# Fitting a minibinder to the NUDIX enzyme YjhB

How does a small protein grip a surface where greasy side chains, charges and exposed backbone sit side by side? Covering nonpolar groups is usually favorable, but every polar group taken out of water needs a new partner. That is the problem at this site on ADP-ribose pyrophosphatase YjhB, a NUDIX family enzyme from Acidaminobacter. All structures and binding effects described here are computed, not measured.

Target sequence: MKYVTSAGGVVFHGRRVLILKKMNGDWVLPKGKVEPKESPEHAAAREVSEETGVTAQVLRYLDETGYRFRNIWSQQELIIKRVHWYAMIAVTTEIVPLEEEGFIDGRFVDVNEIENFLRYSDEREMVRKGKAVLGLDDSTIDNASIK

Starting minibinder, 94 residues: QELSPKTKKVYKLIQDNFVESGNHELESLKLLIRNVAKHVGYDAFEEKLKNYGVTEKVLKLFKAFKKDPSEENVEAFAEEFKKFLEENYVDRHQ

Predicted structure:
């Protein structure tokens, strides 16, 4: 049994959210492993920058997601993965997907269209939480004024 | 030798995209197979399949795909490789 801690971001540019396309065609949120002596908040910002080329500012912790799988190399090692998610604001918008890590495309997608793109329900829930935190649901308060 | 940076990237790509993702759809696997072959090359991919301990049938179908990367050949390989990979456990909705 092995525990892996990752961190990722729901990265907003206005009403749009940054997503990555993997080599298998799935759309996902940017995330990656937390390094030794690194905070999950720092890892989220670093991984967003590394995987997408987008610089983003962390606003707020959203939640933790998790799942389990067996590593095919060992056949017996159960991997328990936990992901800390942050709501973030894009500072830059040019996307350069990290091809060597298997990201073949990247895109900002309107928050109301995102559920047609993201493969996994846990990541779709993180987008819903980020949307609420930024007041993009039913609020008349314009979150664009925060910048 | 199995821990070279290139070897680790091939394993990580398969783990992240098929094994860990919970996406077991044949079309996603076919796309992954083509993209992995493009990224690491057919010969390196074949070496990783041998290191996984796949069956001789899987290796034969990969060699046919390597020689002629037609849709028919990638699908035949993908179907047999999928059976090997589906022995993994994935629980992502929890």
């Amino acid at each position: 049994m092995k525990y892996v801690t990752s961190a990722g971001g729901v990265v907003f540019h206005g009403r749009r959210v940054l997503i990555l396309k993997k080599m298998n065609g799935d759309w996902v949120l940017p995330k990656g492993k937390v390094e030794p002596k690194e905070s999950p908040e720092h890892a989220a910002a670093r991984e967003v920058s590394e995987e997408t080329g987008v610089t983003a500012q962390v606003l707020r912790y959203l939640d933790e997601t998790g799942y389990r799988f067996r590593n095919i190399w060992s056949q017996q090692e159960l991997i328990i993965k936990r992901v800390h998610w942050y709501a973030m604001i894009a500072v830059t918008t040019e996307i350069v997907p990290l091809e060597e890590e298997g990201f073949i495309d990247g895109r900002f997608v309107d928050v109301n269209e995102i559920e047609n793109f993201l493969r996994y329900s846990d990541e779709r829930e993180m987008v819903r939480k980020g949307k609420a935190v930024l007041g993009l649901d039913d609020s008349t308060i314009d979150n664009a004024s925060i910048k | 030798q199995e821990l070279s940076p290139k070897t680790k990237k091939v394993y990580k790509l398969i783990q992240d995209n098929f094994v860990e993702s919970g996406n077991h759809e044949l079309e996603s696997l076919k796309l992954l197979i083509r993209n992995v072959a493009k990224h690491v090359g057919y010969d390196a991919f074949e070496e990783k399949l041998k290191n996984y301990g796949v069956t001789e049938k899987v290796l034969k179908l990969f060699k046919a795909f390597k020689k002629d990367p037609s849709e028919e050949n990638v699908e035949a390989f993908a179907e047999e490789f999928k059976k090997f990979l589906e022995e993994n456990y994935v629980d992502r909705h929890q």

Each variant makes substitutions in the working design, the best binder so far, and is compared with it.

## Variant 1: E25→N

Binder loop residue E25 forms a salt bridge with target R119. What happens with a shorter, neutral amide?

Result: The substitution is predicted to weaken binding and is dropped. The asparagine only grazes target N24, and binder N23 also loses its hydrogen bond to target R119. Loosening both links to that arginine may explain the cost.

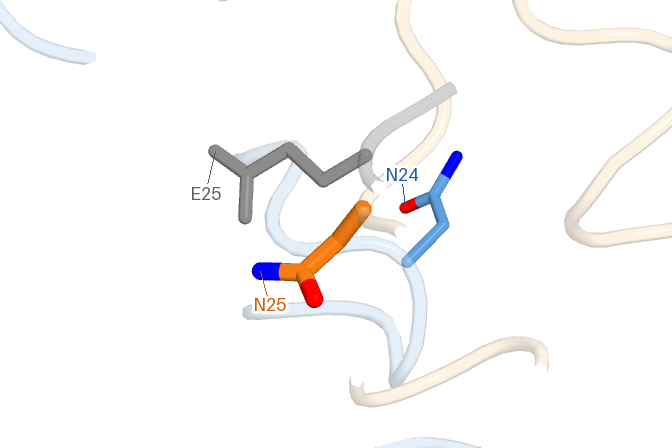
E25→N near target N24, with the old binder overlaid on the new pose, the old side chain gray, the new one orange and the target blue. The close-ups each come from a single predicted structure, whose polar contacts are dashed; the text goes by what most predictions agree on, which may be fewer bonds.

## Variant 2: L32→Y/Y89→F/R92→G

L32, in binder helix 2, rests on target M23 and N24. In the binder's tail, Y89 hydrogen-bonds to target R68 and R70, while R92 lies against target Y67 and Y120 and pairs with D122 and E123. How does replacing all three play out?

Result: The modelled interaction gets weaker. Binder Y32 keeps the same neighbors, F89 shifts to target I72, and G92 makes a backbone hydrogen bond with target R68. The rearranged tail is a plausible cause, though no substitution is isolated.

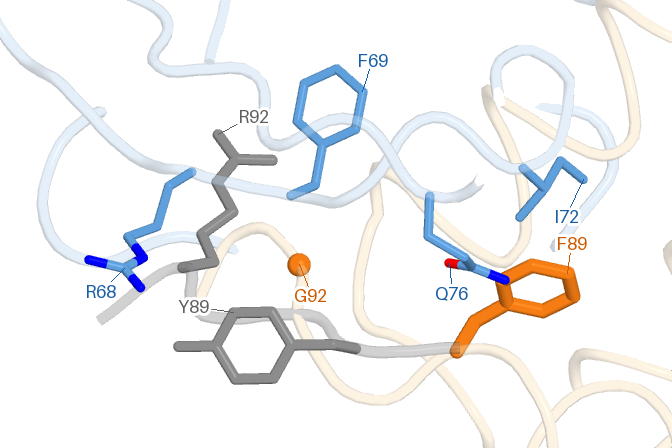
R92→G and Y89→F with target R68, F69, I72 and Q76, the old binder overlaid on the new pose.

## Variant 3: E25→L/Y52→I

Binder E25 pairs with target R119, and Y52 in helix 3 sits against target I72 and W73. Do branched hydrocarbons suit these positions?

Result: By the model, this variant is far less likely to bind. Binder L25 trades the salt bridge for contact with target N24, and I52 keeps the tyrosine's partners. The missing charge and smaller nonpolar surface may both contribute.

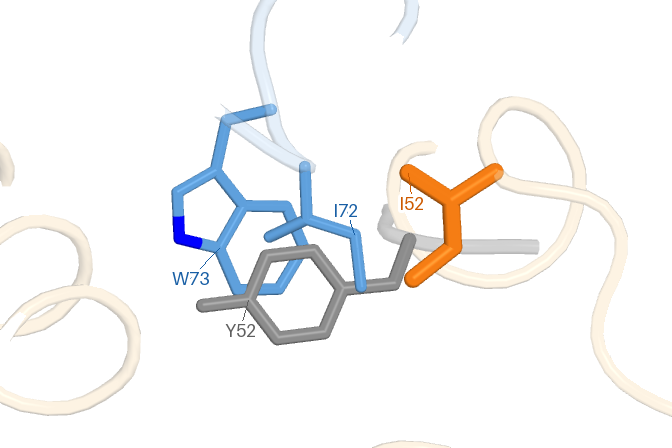
Y52→I beside target I72 and W73.

## Variant 4: Y11→V/V19→F/S21→M

Along binder helix 1, Y11 touches target W73, V19 touches target I72, and the S21 backbone hydrogen-bonds to target Y120. What does redistributing their bulk do?

Result: Predicted binding weakens, so the starting sequence remains the working design. Binder F19 still meets target I72 and M21 lies against target K22 and Y120, but V11 has no lasting contact. Removing a ring from target W73 may outweigh any added packing.

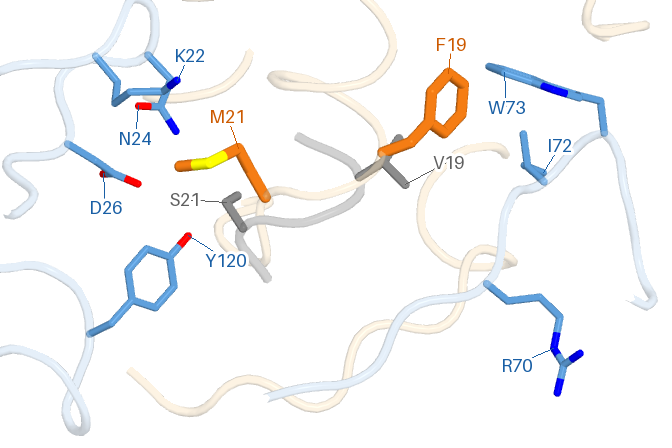
S21→M and V19→F amid target residues including K22, I72, W73 and Y120.

## Variant 5: K63→L/N88→E

Binder K63, in helix 4, has no consistent target contact, while N88, in helix 5, leans on target I72. What follows from removing a positive charge and adding a negative one?

Result: The pair is predicted to strengthen binding and joins the working design. Neither new side chain holds the target steadily, so their contacts do not explain the gain. Elsewhere, binder K9, Y11 and Q15 gain hydrogen bonds to target E100, W73 and R70, respectively, suggesting a better-seated helix 1. Binder E25 loses its salt bridge, which is apparently dispensable here.

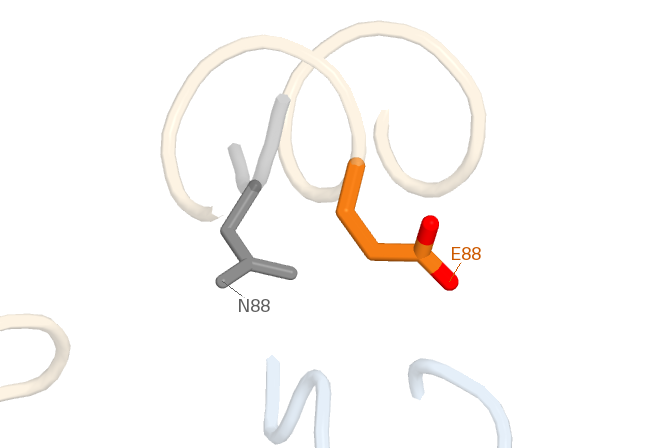
N88→E with the old binder overlaid on the new pose and no target residue near enough to draw.

## Variant 6: L13→Q/D16→W/V36→F

In binder helix 1, L13 rests on target M23 and the D16 backbone hydrogen-bonds to target K22. V36, in helix 2, just brushes target M23. How does this region take an amide and two aromatic side chains?

Result: Binding becomes far less likely in the model, which finds no reliable placement for the binder. That leaves no contacts to interpret, though crowding is one possibility.

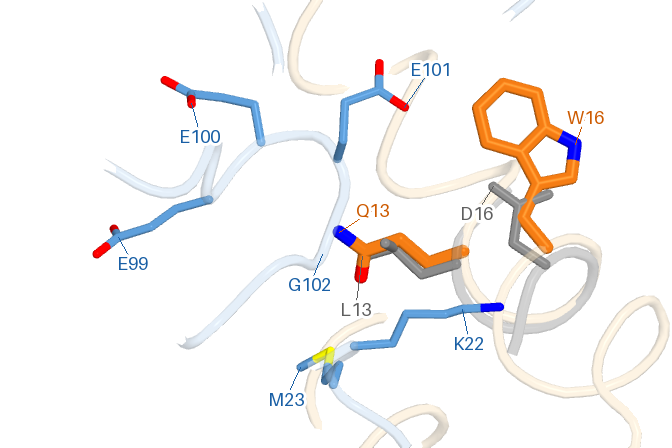
D16→W and L13→Q with target K22, M23 and E99 through G102.

## Variant 7: L13→F

Binder L13 lies against target M23. What if it alone changes, to an aromatic ring?

Result: The modelled interaction gets stronger, and F13 is carried forward. The ring keeps target M23 and also reaches E101 and G102, while binder K12 gains packing against target E101. A broader nonpolar face probably covers this patch more fully.

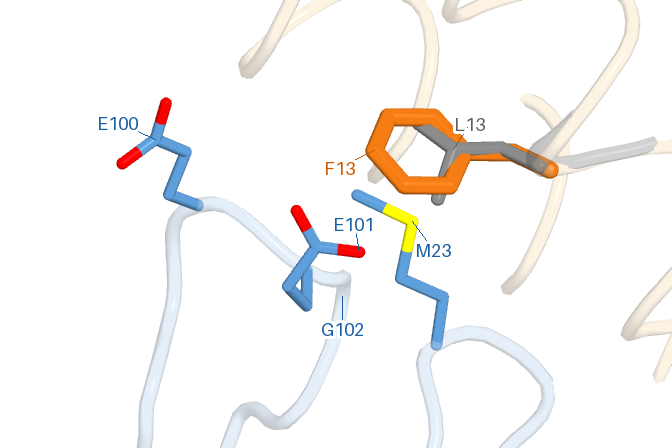
L13→F with target M23, E100, E101 and G102.

## Variant 8: E88→Q/R92→W

In the current working design, binder E88 touches target I72 and hydrogen-bonds to Q76. Binder R92 contacts target Y67 and Y120 and forms a salt bridge with D122. How do neutral replacements fare?

Result: Together they are predicted to weaken binding sharply. Binder Q88 bonds to the backbone of target R70, and W92 lies on target G66 and Y67, leaving Y120 and D122. Helix 1 also loses hydrogen bonds, so the disturbance may extend well beyond the tail.

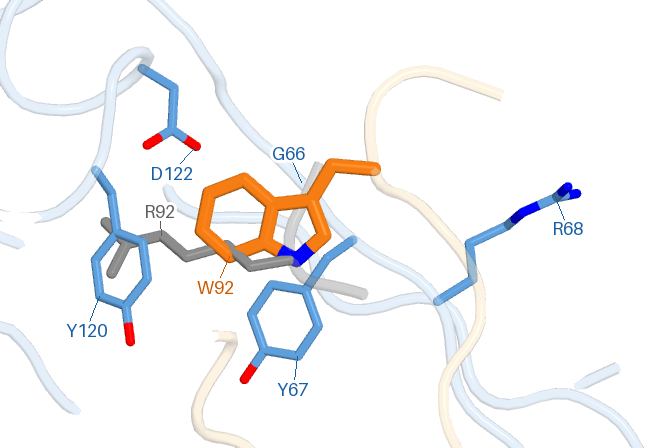
R92→W with target G66, Y67, R68, Y120 and D122, the old binder overlaid on the new pose.

## Variant 9: F13→R/K48→F/H93→F

Binder F13 covers target M23, E101 and G102, and K48 in helix 3 skims target W73. In the tail, H93 pairs backbone to backbone with target R68. What comes of this reshuffling of rings and charge?

Result: Predicted binding is essentially unchanged, and the working design stays. Binder R13 keeps the ring's partners and bonds to the backbone of target E100, F48 finds no stable contact, and F93 preserves the backbone pairing. Each change may be tolerated, or their effects may cancel.

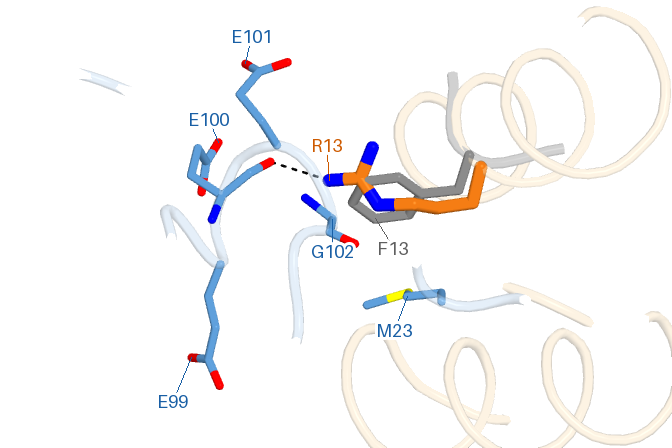
F13→R with target M23 and E99 through G102.

## Variant 10: N35→K/R92→D

Binder N35, in helix 2, hydrogen-bonds to the backbone of target M23, and binder R92 pairs with target D122. What do a lysine and an aspartate do here?

Result: The variant is much less likely to bind, by the model, and no dependable bound structure emerges. Repulsion from target D122 and loss of the amide's hydrogen bond are both possible causes.

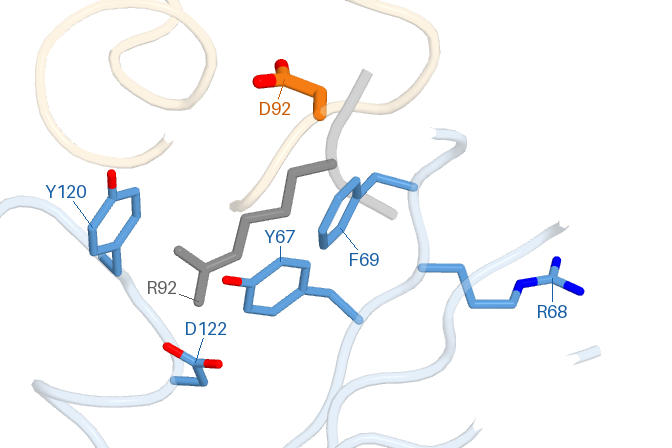
R92→D with target Y67, R68, F69, Y120 and D122.

## Variant 11: L32→F/V36→I/R92→E

Binder L32 contacts target M23 and N24, V36 grazes target M23, and R92 bridges to target D122. How do larger helix 2 residues combine with a glutamate in the tail?

Result: The modelled interaction gets far weaker. Binder F32 and I36 keep their predecessors' contacts, but E92 leaves target Y67, Y120 and D122 and scarcely reaches R68. Charge repulsion is a reasonable suspect, though untested alone.

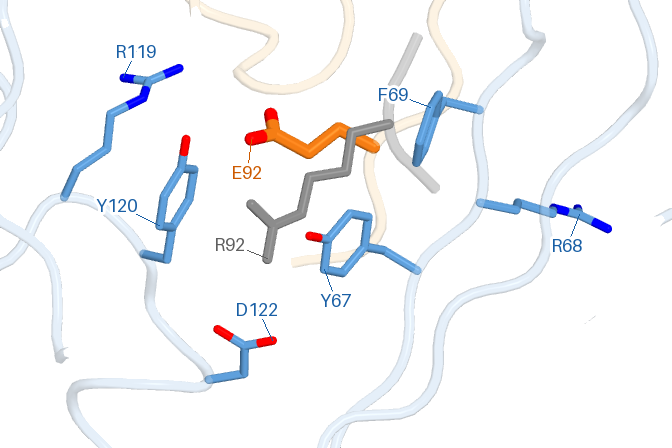
R92→E among target residues including Y67, R68, Y120 and D122.

## Variant 12: D16→E/Y42→F/K48→F

Binder D16 bonds through its backbone to target K22. In helix 3, Y42 has no regular target contact and K48 only skims target W73. What is the effect of a longer acid and two phenylalanines?

Result: The trio is predicted to strengthen binding, and all three enter the working design. Binder F48 settles against target W73, E16 lightly touches target K22 and E101, and F42 stays off the interface. Aromatic packing may help, but F48 makes no such contact in variant 9 and cannot take sole credit.

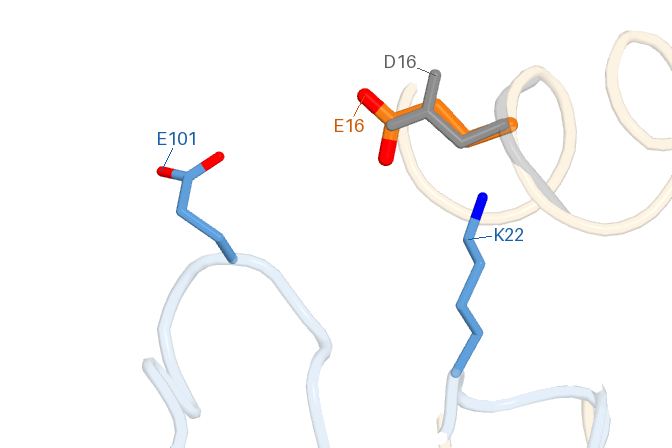
D16→E near target K22 and E101.

## Variant 13: V36→E

Binder V36 sits at the fringe of target M23. How does a longer, charged side chain do?

Result: Binding is predicted to weaken. Binder E36 now lies against the methionine, while binder N23 loses packing with target D26. A carboxylate beside a nonpolar group probably gives up water without adequate compensation.

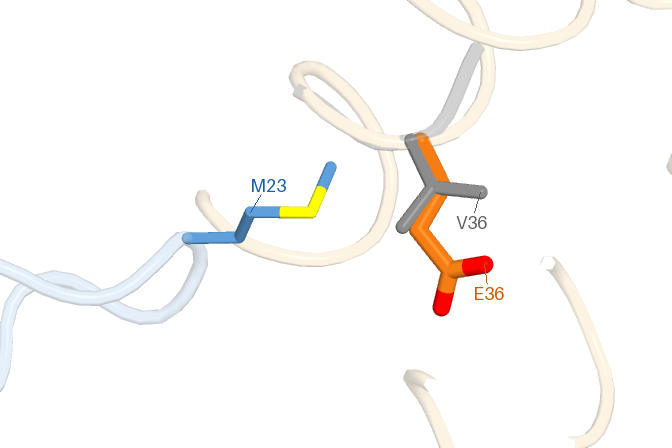
V36→E beside target M23.

## Variant 14: L31→Y/F48→H

Binder L31, in helix 2, touches target N24, and binder F48 rests on target W73. What happens with polar rings at both positions?

Result: The model makes binding far less likely. Binder Y31 spreads over target M23, N24, G25 and I104, and H48 still meets W73. However, binder Y11 and Q15 lose hydrogen bonds, suggesting that the new arrangement unseats helix 1.

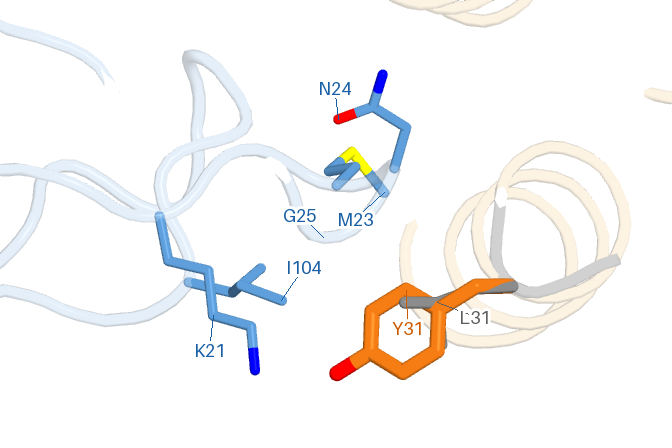
L31→Y with target K21, M23, N24, G25 and I104.

## Variant 15: H39→S

Binder H39, in helix 2, lies against target M23 and E100. Does its size matter?

Result: The modelled interaction holds about level, and the working design keeps histidine. Serine hardly reaches target M23, so the ring's contacts probably contribute little.

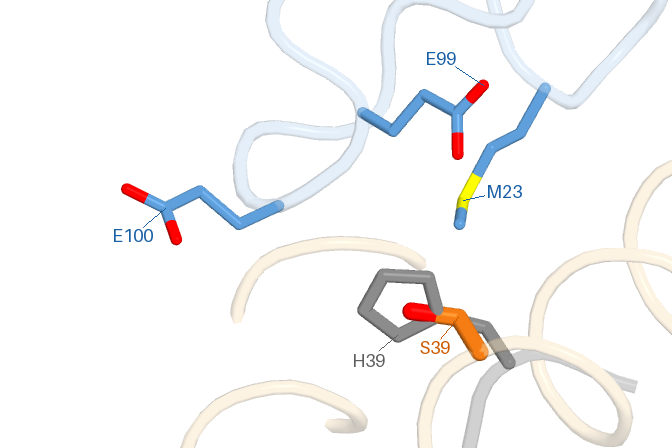
H39→S with target M23, E99 and E100.

## Variant 16: Q15→E/R92→Q

Binder Q15 hydrogen-bonds to the backbone of target R70 and I72 and touches W73. Binder R92 holds target Y67, Y120 and D122. What if the first gains a charge and the second loses one?

Result: Predicted binding stays about the same, and neither substitution is kept. Binder E15 lies against target F69 and W73 without those hydrogen bonds, and Q92 merely brushes target R68. The contacts do not explain this tolerance, which cautions against calling either original residue essential.

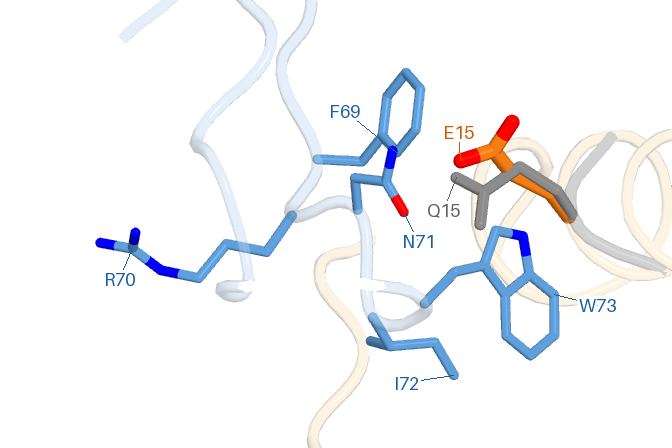
Q15→E with target F69, R70, N71, I72 and W73.

## The resulting design

The best design is variant 12, carrying L13→F/D16→E/Y42→F/K48→F/K63→L/N88→E. By the model, it is far more likely to bind than the start, and its interface is predicted with confidence.

Final sequence: QELSPKTKKVYKFIQENFVESGNHELESLKLLIRNVAKHVGFDAFEEFLKNYGVTEKVLKLFLAFKKDPSEENVEAFAEEFKKFLEEEYVDRHQ

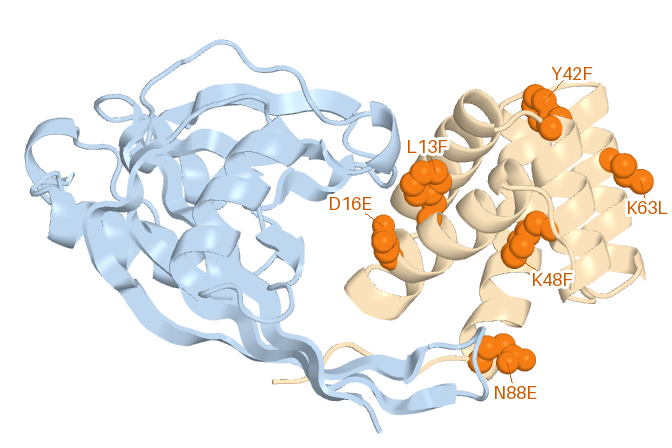
The whole final complex, with the target pale blue, the binder pale orange and side chains that differ from the start as orange spheres.

## What this target wants from a binder

The predictions favor covering two nonpolar patches. At target M23, they prefer phenylalanine to leucine at binder position 13, the only gain traced to a single substitution, with binder L31, L32 and the N35 amide nearby. At target I72 and W73, the favored design supplies aromatics at positions 11, 48 and 52, plus aliphatic I14 and V19.

Polar contacts surround these patches. Binder K12 and E20 pair with target E101 and K81, amides at binder positions 15 and 17 meet exposed target backbone, and the backbone of position 93 pairs with target R68. Arginine suits binder position 92, beside target D122, although glutamine is tolerated alongside Q15→E. Position 39 can shrink at little predicted cost.

The predictions disfavor glutamate at binder position 36 and, in the starting design, asparagine at 25. With less certainty, because the substitutions come in groups, they also argue against acids, glycine or tryptophan at 92, a small residue at 11, bulky rings at 16 and 36, and polar rings at 31 and 48.